# A Helical Minibinder Against Ribosomal Protein uL29

A phenylalanine flanked in sequence by two arginines marked the site, an aromatic ring on a helix rich in charged side chains. The target was large ribosomal subunit protein uL29 from an unclassified member of the Gemmatimonadota, and the binder was an 88-residue miniprotein.

Target sequence: MARKKPEALREMKNEELEQQLAVLTEERFRLGFRRATEAIGNPLQLRAIRREIARIKTILAERKRA

Starting design: SYPVVMALVAYVDRFAEFLDKGPSDPRAVRRLDRAAREAEQAIADEPNSSVSKRVAAALPEMDRNFESFVRMMAKKAAASGLPPPAPQ

Co-folded model of the target and the binder:
């Protein structure tokens, strides 16, 4: 899954951010479940997905306050 | 829809907590179940959005994975004679 820089994310519409957040959250679930059941995982990939989720959540929260 | 995607995020957060602490913690199971109900309610409030359709399709799969995980942990605990452990 391609990561986006914070500046590129801020140019996206809310609906696009919400869609990408859903995609990343589903991927986070799959990777976390695989790690838990197989004791195998890519920890760098999981951290990267968590960071991207956090960036999108931050942008959406800021927009709701504006 | 923001409420729908945030409900999905909350569900996955509760699932991660369950994996970390939770086969032995009945509160973790209840929190996960509440998050699933809240996600279903958010979808019902906005059923036609593409995000809602995406999440509605994903929740049953996630729930089946949860049940499969619980069954696996119960087998491991029975084999070792210990309460189900947190995932390693």
């Amino acid at each position: 899954m391609a990561r986006k820089k914070p500046e590129a994310l801020r140019e996206m519409k809310n609906e696009e951010l919400e869609q990408q957040l859903a995609v990343l959250t589903e991927e986070r679930f799959r990777l976390g479940f695989r790690r838990a059941t197989e004791a195998i995982g890519n920890p760098l990939q999981l951290r990267a997905i968590r960071r991207e989720i956090a960036r999108i959540k931050t942008i959406l929260a800021e927009r709701k306050r504006a | 829809s923001y409420p729908v995607v945030m409900a999905l995020v909350a569900y996955v957060d509760r699932f991660a907590e369950f994996l970390d602490k939770g086969p032995s913690d009945p509160r973790a199971v209840r929190r996960l179940d509440r998050a699933a109900r809240e996600a279903e309610q958010a979808i019902a409030d906005e059923p036609n959005s593409s995000v809602s359709k995406r999440v509605a399709a994903a929740l049953p799969e996630m729930d089946r994975n949860f049940e499969s995980f619980v069954r696996m942990m119960a087998k491991k605990a029975a084999a070792s004679g210990l309460p189900p452990p947190a995932p390693q």

All structures were predicted, and the effect of each edit was judged from those predictions rather than measured.

That phenylalanine, the target's Phe29, met side chains from the binder's first and third helices, which lay along the target from about Glu18 to Thr37. A script made each design by editing the best binder so far, called the incumbent. Every edited residue belonged to the binder.

## The central contacts and their charged border

The first design had methionine in place of Val12 and aspartate in place of Ser50. The valine had rested against the target's Thr25, Arg28 and Phe29, while the serine had grazed its Glu15 and Gln19. The pair was computed to be strongly unfavorable, and no reliable binding arrangement emerged. Crowding by methionine or repulsion between acids could have been responsible.

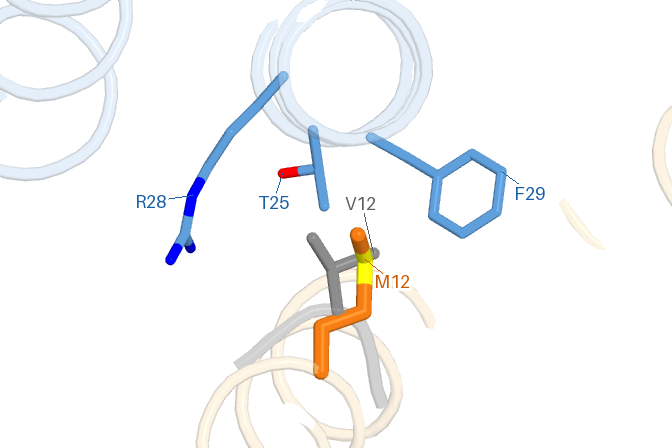
Methionine in place of Val12, overlaid on the incumbent's pose near target Thr25, Arg28 and Phe29, with the old side chain gray, the new one orange and target residues blue. These views use one predicted model apiece and draw its polar contacts as dashes; the discussion ignores those that don't recur across predictions.

Next came glutamate in place of Asp13, which had formed a salt bridge with the target's Arg28, and leucine in place of Pro87, a loop residue without lasting contact. This was computed to be unfavorable. The longer acid paired with the target's Lys57 instead, and the leucine found no partner, suggesting that the reach of the charge mattered.

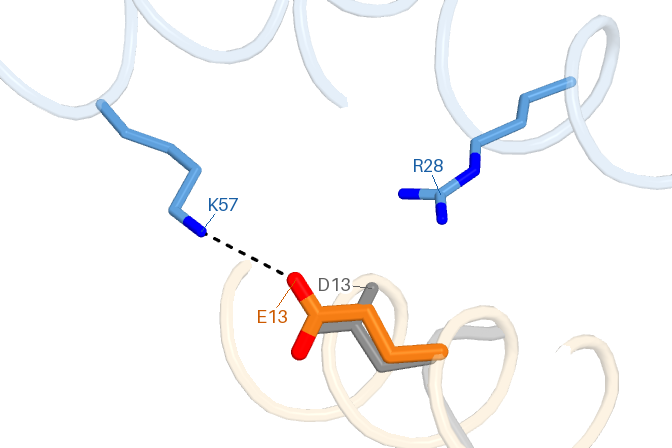
Glutamate in place of Asp13, with target Arg28 and Lys57.

## The amino terminus and the target's glutamates

Leucine in place of Tyr2 was combined with tyrosine in place of Arg54. Tyr2 had lain against the target's Leu60 and Lys64, its backbone hydrogen-bonded to Glu18, and Arg54 had leaned on the target's Glu26 in a salt bridge. The result was computed to be highly unfavorable. The binder could not be placed with confidence, perhaps because an aromatic contact and an ion pair had gone together.

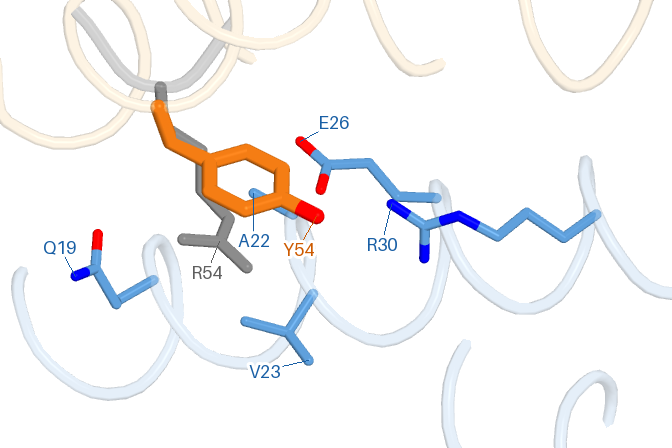
Tyrosine in place of Arg54, overlaid on the incumbent's pose near target Ala22, Val23 and Glu26.

Another design put arginine in place of Tyr2, the ring beside the target's Leu60 and Lys64, and alanine in place of Gln88, which had no steady partner. It was computed to be unfavorable. Arginine kept the backbone bond to the target's Glu18, added a salt bridge there, and touched Leu60 while bonding to its backbone. The Lys64 contact disappeared and the alanine stayed free, so the new polar bonds apparently did not make up for the ring.

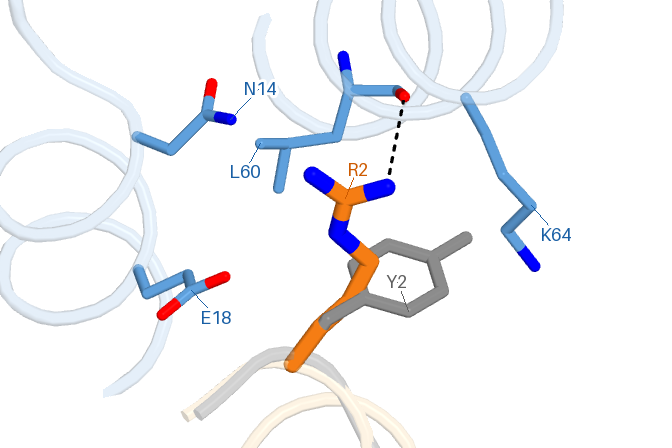
Arginine in place of Tyr2, with target Glu18, Leu60 and Lys64.

Glutamine in place of Tyr2 removed the same ring, this time alongside lysine in place of Leu19, which had touched the target's Ala36. These edits were computed to be strongly unfavorable and gave no dependable complex. Both put polar groups where hydrophobic surface had packed, a plausible cost at either end of the helix.

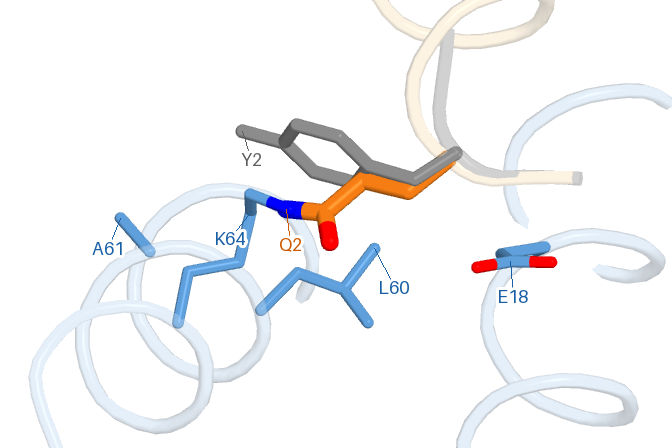
Glutamine in place of Tyr2, overlaid on the incumbent's pose near target Glu18, Leu60 and Lys64.

The binder's Val5 had nestled among the target's Glu18, Leu21 and Ala22. Alanine in place of Val5, together with tyrosine in place of Arg54, the partner of target Glu26, was computed to be very unfavorable. The binding geometry was uncertain; an underfilled contact and a missing salt bridge were both possible causes.

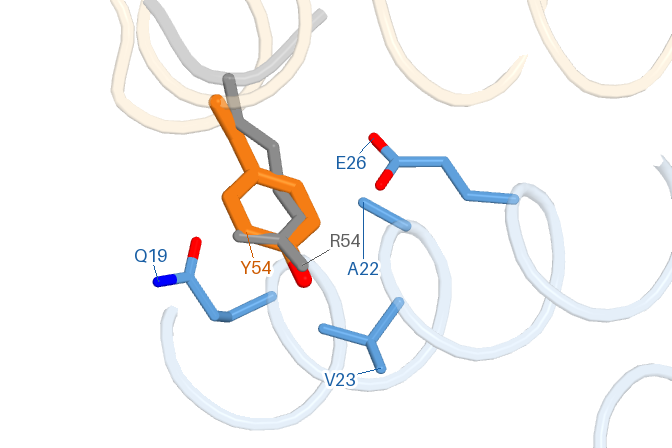
Tyrosine in place of Arg54, overlaid on the incumbent's pose near target Gln19, Ala22 and Glu26.

On the third helix, leucine in place of Ser50 and leucine in place of Arg54 altered a faint contact with the target's Glu15 and Gln19 and the ion pair with its Glu26. The combination was computed to be sharply unfavorable, with no trustworthy placement. Hydrocarbon side chains probably offered little to this polar stretch.

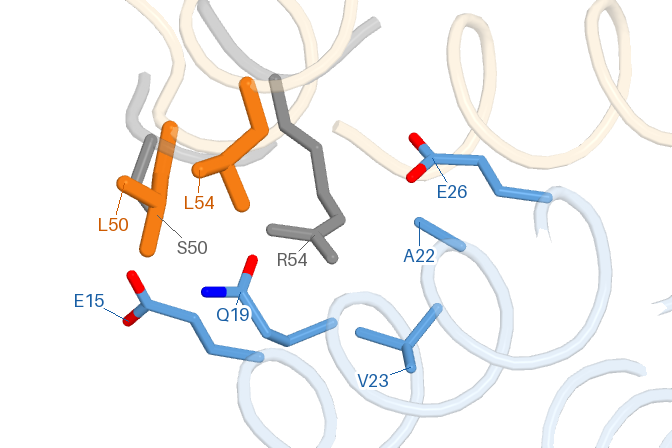
Leucines in place of Ser50 and Arg54, overlaid on the incumbent's pose near target Glu15, Gln19 and Glu26.

## The first helix and the ends of the site

Glutamine in place of Val9 came with lysine in place of Met72. The valine had sat among the target's Leu21, Thr25 and Lys57, whereas the methionine had only brushed its Thr37. The design was computed to be strongly unfavorable and lacked a well-defined complex. Burying an amide may have been costly, although this design alone could not separate the edits.

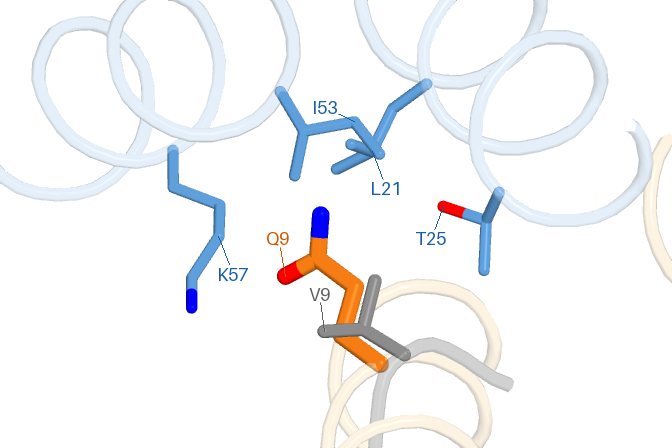
Glutamine in place of Val9, overlaid on the incumbent's pose near target Leu21, Thr25 and Lys57.

The next design carried leucine in place of Ser1, whose backbone had bonded to the target's Glu18, and threonine in place of Leu19, the neighbor of its Ala36. It was computed to be unfavorable by a wide margin. Leucine lay against Glu18 without the hydrogen bond, threonine still reached Ala36, and the binder's Phe69 lost the target's Phe33. Both ends of the interface seemed to have loosened.

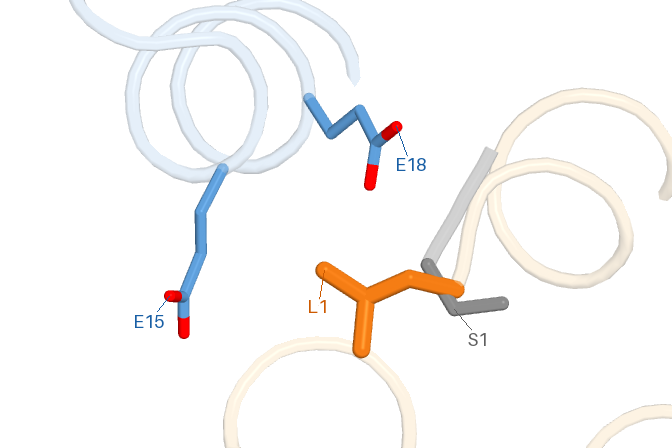
Leucine in place of Ser1, with target Glu15 and Glu18.

Leucine in place of Tyr2 and leucine in place of Val5 changed the side chains that had covered the target's Leu60 and Lys64 and its Glu18, Leu21 and Ala22, respectively. Together they were computed to be highly unfavorable. No convincing arrangement was found, suggesting that this patch required shape as well as hydrophobicity.

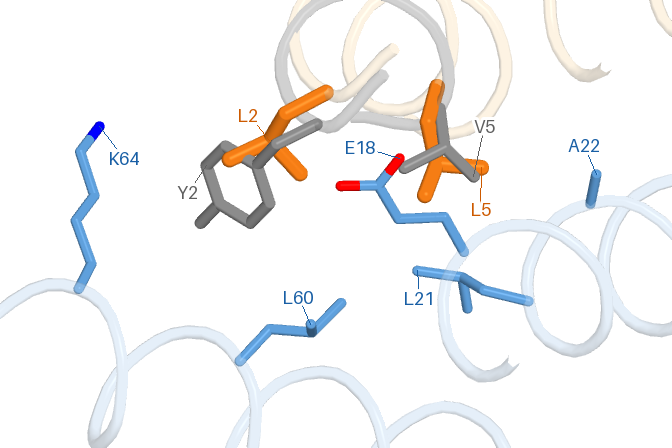
Leucines in place of Tyr2 and Val5, with target Glu18, Leu21, Ala22, Leu60 and Lys64.

Threonine in place of Val9, which had touched the target's Leu21, Thr25 and Lys57, was paired with tyrosine in place of Ser50, at the fringe of its Glu15 and Gln19. The outcome was computed to be very unfavorable, leaving the binder's position unresolved. Since threonine nearly matches valine in shape, its polarity or the tyrosine's bulk was the likelier problem.

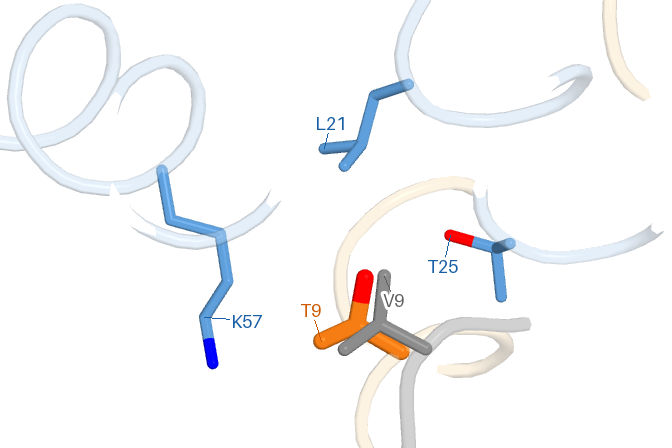
Threonine in place of Val9, overlaid on the incumbent's pose near target Leu21, Thr25 and Lys57.

## Around the target's phenylalanines

Asparagine in place of Arg54 shortened the partner of the target's Glu26, while glutamine in place of Asn65 lengthened a residue lying on its Phe29 and Phe33. This was computed to be strongly unfavorable. Glutamine kept both rings, but asparagine only skimmed the target's Gln19, Ala22, Val23 and Glu26, and the binder's Met62 lost Glu26. Weakened contact with that glutamate was the likely explanation.

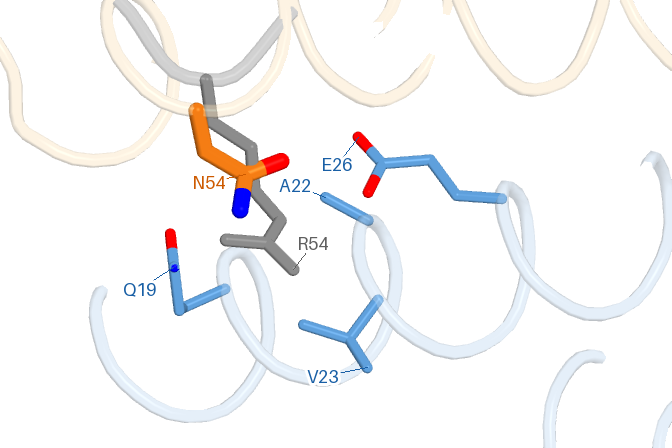
Asparagine in place of Arg54, with target Gln19, Ala22, Val23 and Glu26.

Isoleucine in place of Val12 accompanied methionine in place of Phe15. The valine had met the target's Thr25, Arg28 and Phe29, and the phenylalanine its Phe29 and Phe33. The edits were computed to be heavily unfavorable. Isoleucine lost Arg28 and methionine lost Phe33, while the binder's Leu19 and Arg54 stopped packing against target Ala36 and Glu26. Modest changes of shape at the center may have disturbed the seating of both helices.

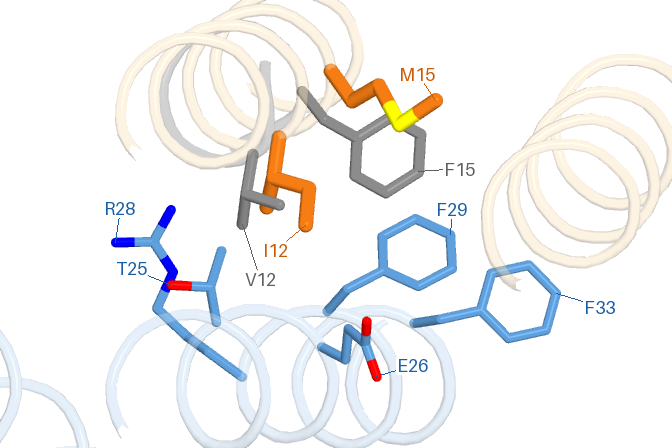
Isoleucine in place of Val12 and methionine in place of Phe15, with target Thr25, Arg28, Phe29 and Phe33.

The target's Arg28 had been paired with the binder's Asp13 and lightly touched by its Ala16. A design with tyrosine in place of Asp13 and lysine in place of Ala16 was computed to be strongly unfavorable. It yielded no reliable structure of the complex, but removing an acid and adding a base beside an arginine plausibly turned attraction into repulsion.

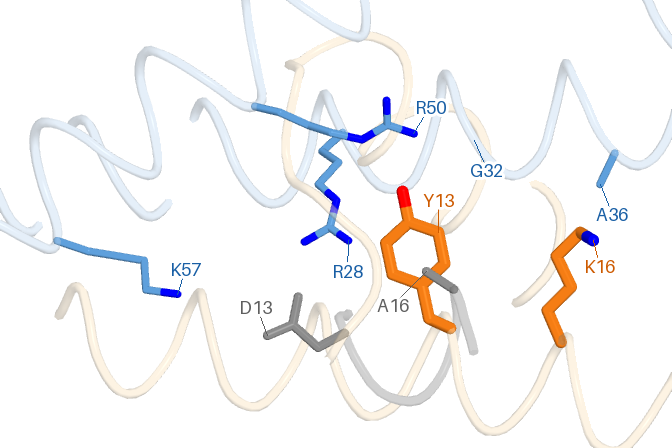
Tyrosine in place of Asp13 and lysine in place of Ala16, overlaid on the incumbent's pose near target Arg28, Gly32 and Lys57.

Methionine in place of Val12, over the target's Thr25, Arg28 and Phe29, returned with serine in place of Arg54, the counter-charge to its Glu26. The pairing was computed to be very unfavorable, and its contacts could not be assigned. Both designs with this methionine had fared alike, consistent with limited room, though neither isolated it.

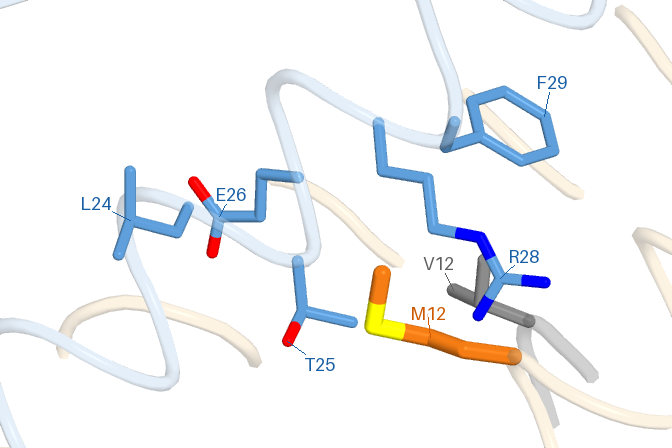
Methionine in place of Val12, overlaid on the incumbent's pose near target Thr25, Arg28 and Phe29.

## The surfaces at the target's Ala22 and Thr37

Leucine in place of Val5, amid the target's Glu18, Leu21 and Ala22, was joined by leucine in place of Met72, which had scarcely reached its Thr37. The design was computed to be unfavorable. Leu5 kept the valine's partners and Leu72 settled against Thr37, but the binder's Val9 lost the target's Thr25. Extra bulk at position 5 may have nudged the next helical turn.

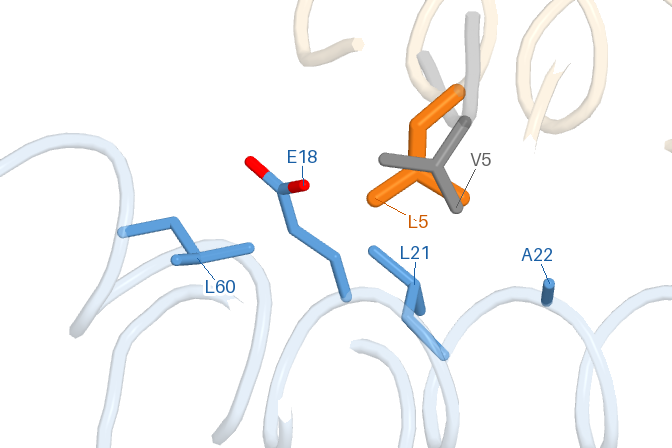
Leucine in place of Val5, with target Glu18, Leu21, Ala22 and Leu60.

Phenylalanine in place of Leu8, which had rested on the target's Ala22 and Thr25, came with aspartate in place of Asn48, a loop residue with no stable contact. This design was computed to be favorable and became the incumbent, carrying both edits forward. The ring kept the leucine's partners and extended to the target's Glu26, while the aspartate remained unengaged.

Elsewhere, the binder's Leu19 took over from Phe15 against the target's Phe33. The binder's Arg54 gained target Ala22, both it and Met62 ceased packing against target Glu26, and the binder's Glu61 drew near that like charge. Broader coverage by the ring probably outweighed these losses, although a contribution from the aspartate could not be excluded.

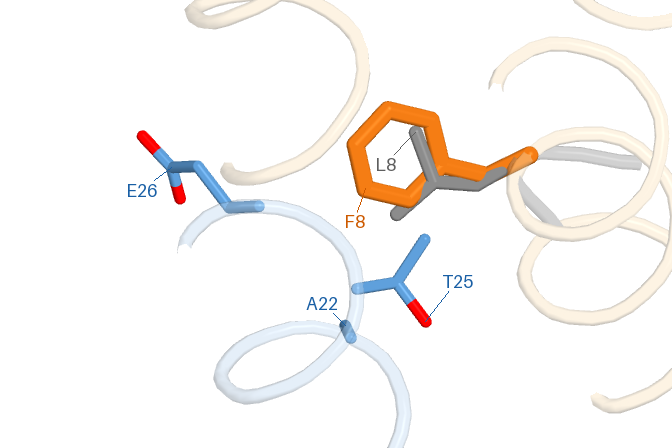
Phenylalanine in place of Leu8, with target Ala22, Thr25 and Glu26.

The new incumbent received arginine in place of Phe66, which had made no persistent contact, and lysine in place of Met72, which by now lay against the target's Thr37. The edits were computed to be favorable, and both were kept in the next incumbent. Lysine hydrogen-bonded to the backbone of Thr37, arginine found no steady partner, and the binder's Phe15 regained the target's Phe33. The new bond may have secured this end, though neither edit was tested alone. The same lysine had earlier accompanied glutamine at position 9, which now looked the likelier cause of that setback.

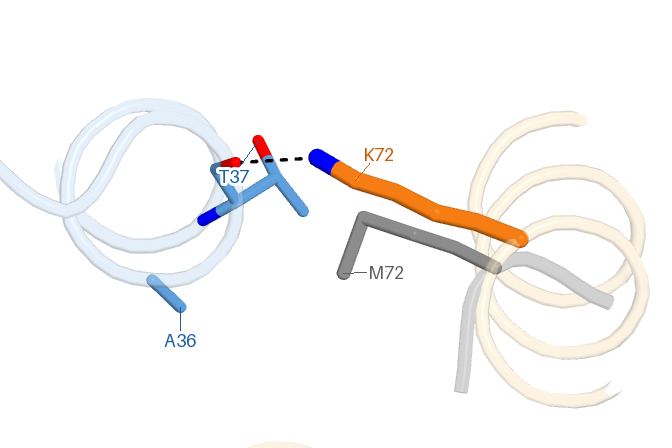
Lysine in place of Met72, with target Ala36 and Thr37.

Tyrosine in place of Val5 and leucine in place of Phe15 changed the residues touching the target's Glu18, Leu21 and Ala22 and its Phe29 and Phe33, respectively. Against the incumbent, this was computed to be strongly unfavorable, and no secure placement emerged. Tyrosine may have overfilled the valine's space, while leucine may have covered the target's rings less well.

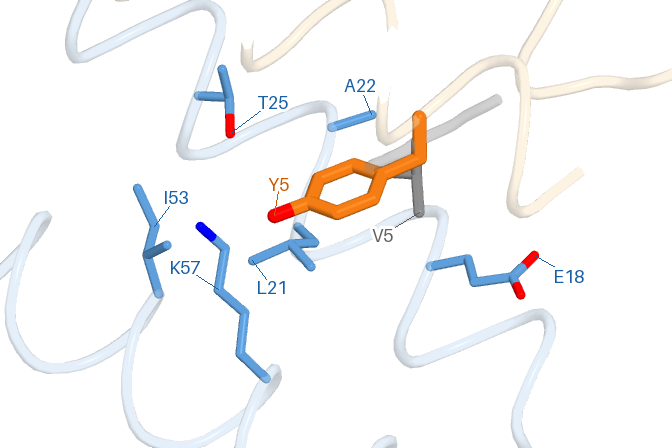
Tyrosine in place of Val5, with target Glu18, Leu21, Ala22 and Lys57.

## The interface as a whole

The best design had phenylalanine in place of Leu8, aspartate in place of Asn48, arginine in place of Phe66 and lysine in place of Met72. It was computed to be far more favorable than the start, and its interface was predicted with confidence.

Final design: SYPVVMAFVAYVDRFAEFLDKGPSDPRAVRRLDRAAREAEQAIADEPDSSVSKRVAAALPEMDRNRESFVRKMAKKAAASGLPPPAPQ

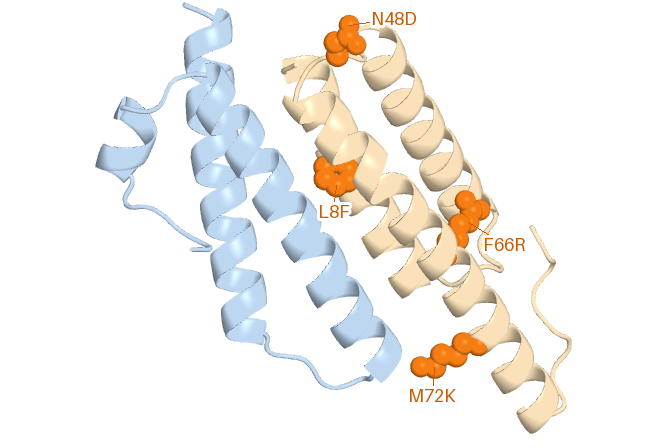
The final complex, with the target pale blue, the binder pale orange and side chains that differ from the start as orange spheres.

Because edits always came in pairs, preferences at single positions remained inferences. The predictions favored a closely fitted hydrophobic face on the binder's first helix, with compact valines at positions 5, 9 and 12 along the target's Leu21, Ala22, Thr25 and Phe29. Aromatic rings suited binder position 2 against target Leu60 and Lys64, position 8 over Ala22, Thr25 and Glu26, and position 15 against Phe29 and Phe33. The binder's Leu19 extended that face to target Ala36, while its Met62 and Asn65 met Phe29 from the third helix.

Around this core, the predictions favored polar partners of suitable reach: aspartate at binder position 13 for the target's Arg28, arginine at 54 for its Glu26, and lysine at 72 for the backbone of its Thr37. The binder's Glu61 also paired with the target's Arg30, despite lying near Glu26. The changes to avoid, by these predictions, were resizing the valines or making them polar, removing the rings at positions 2 and 15, putting a polar residue at 19, and giving up the salt bridges to the target's Arg28 and Glu26.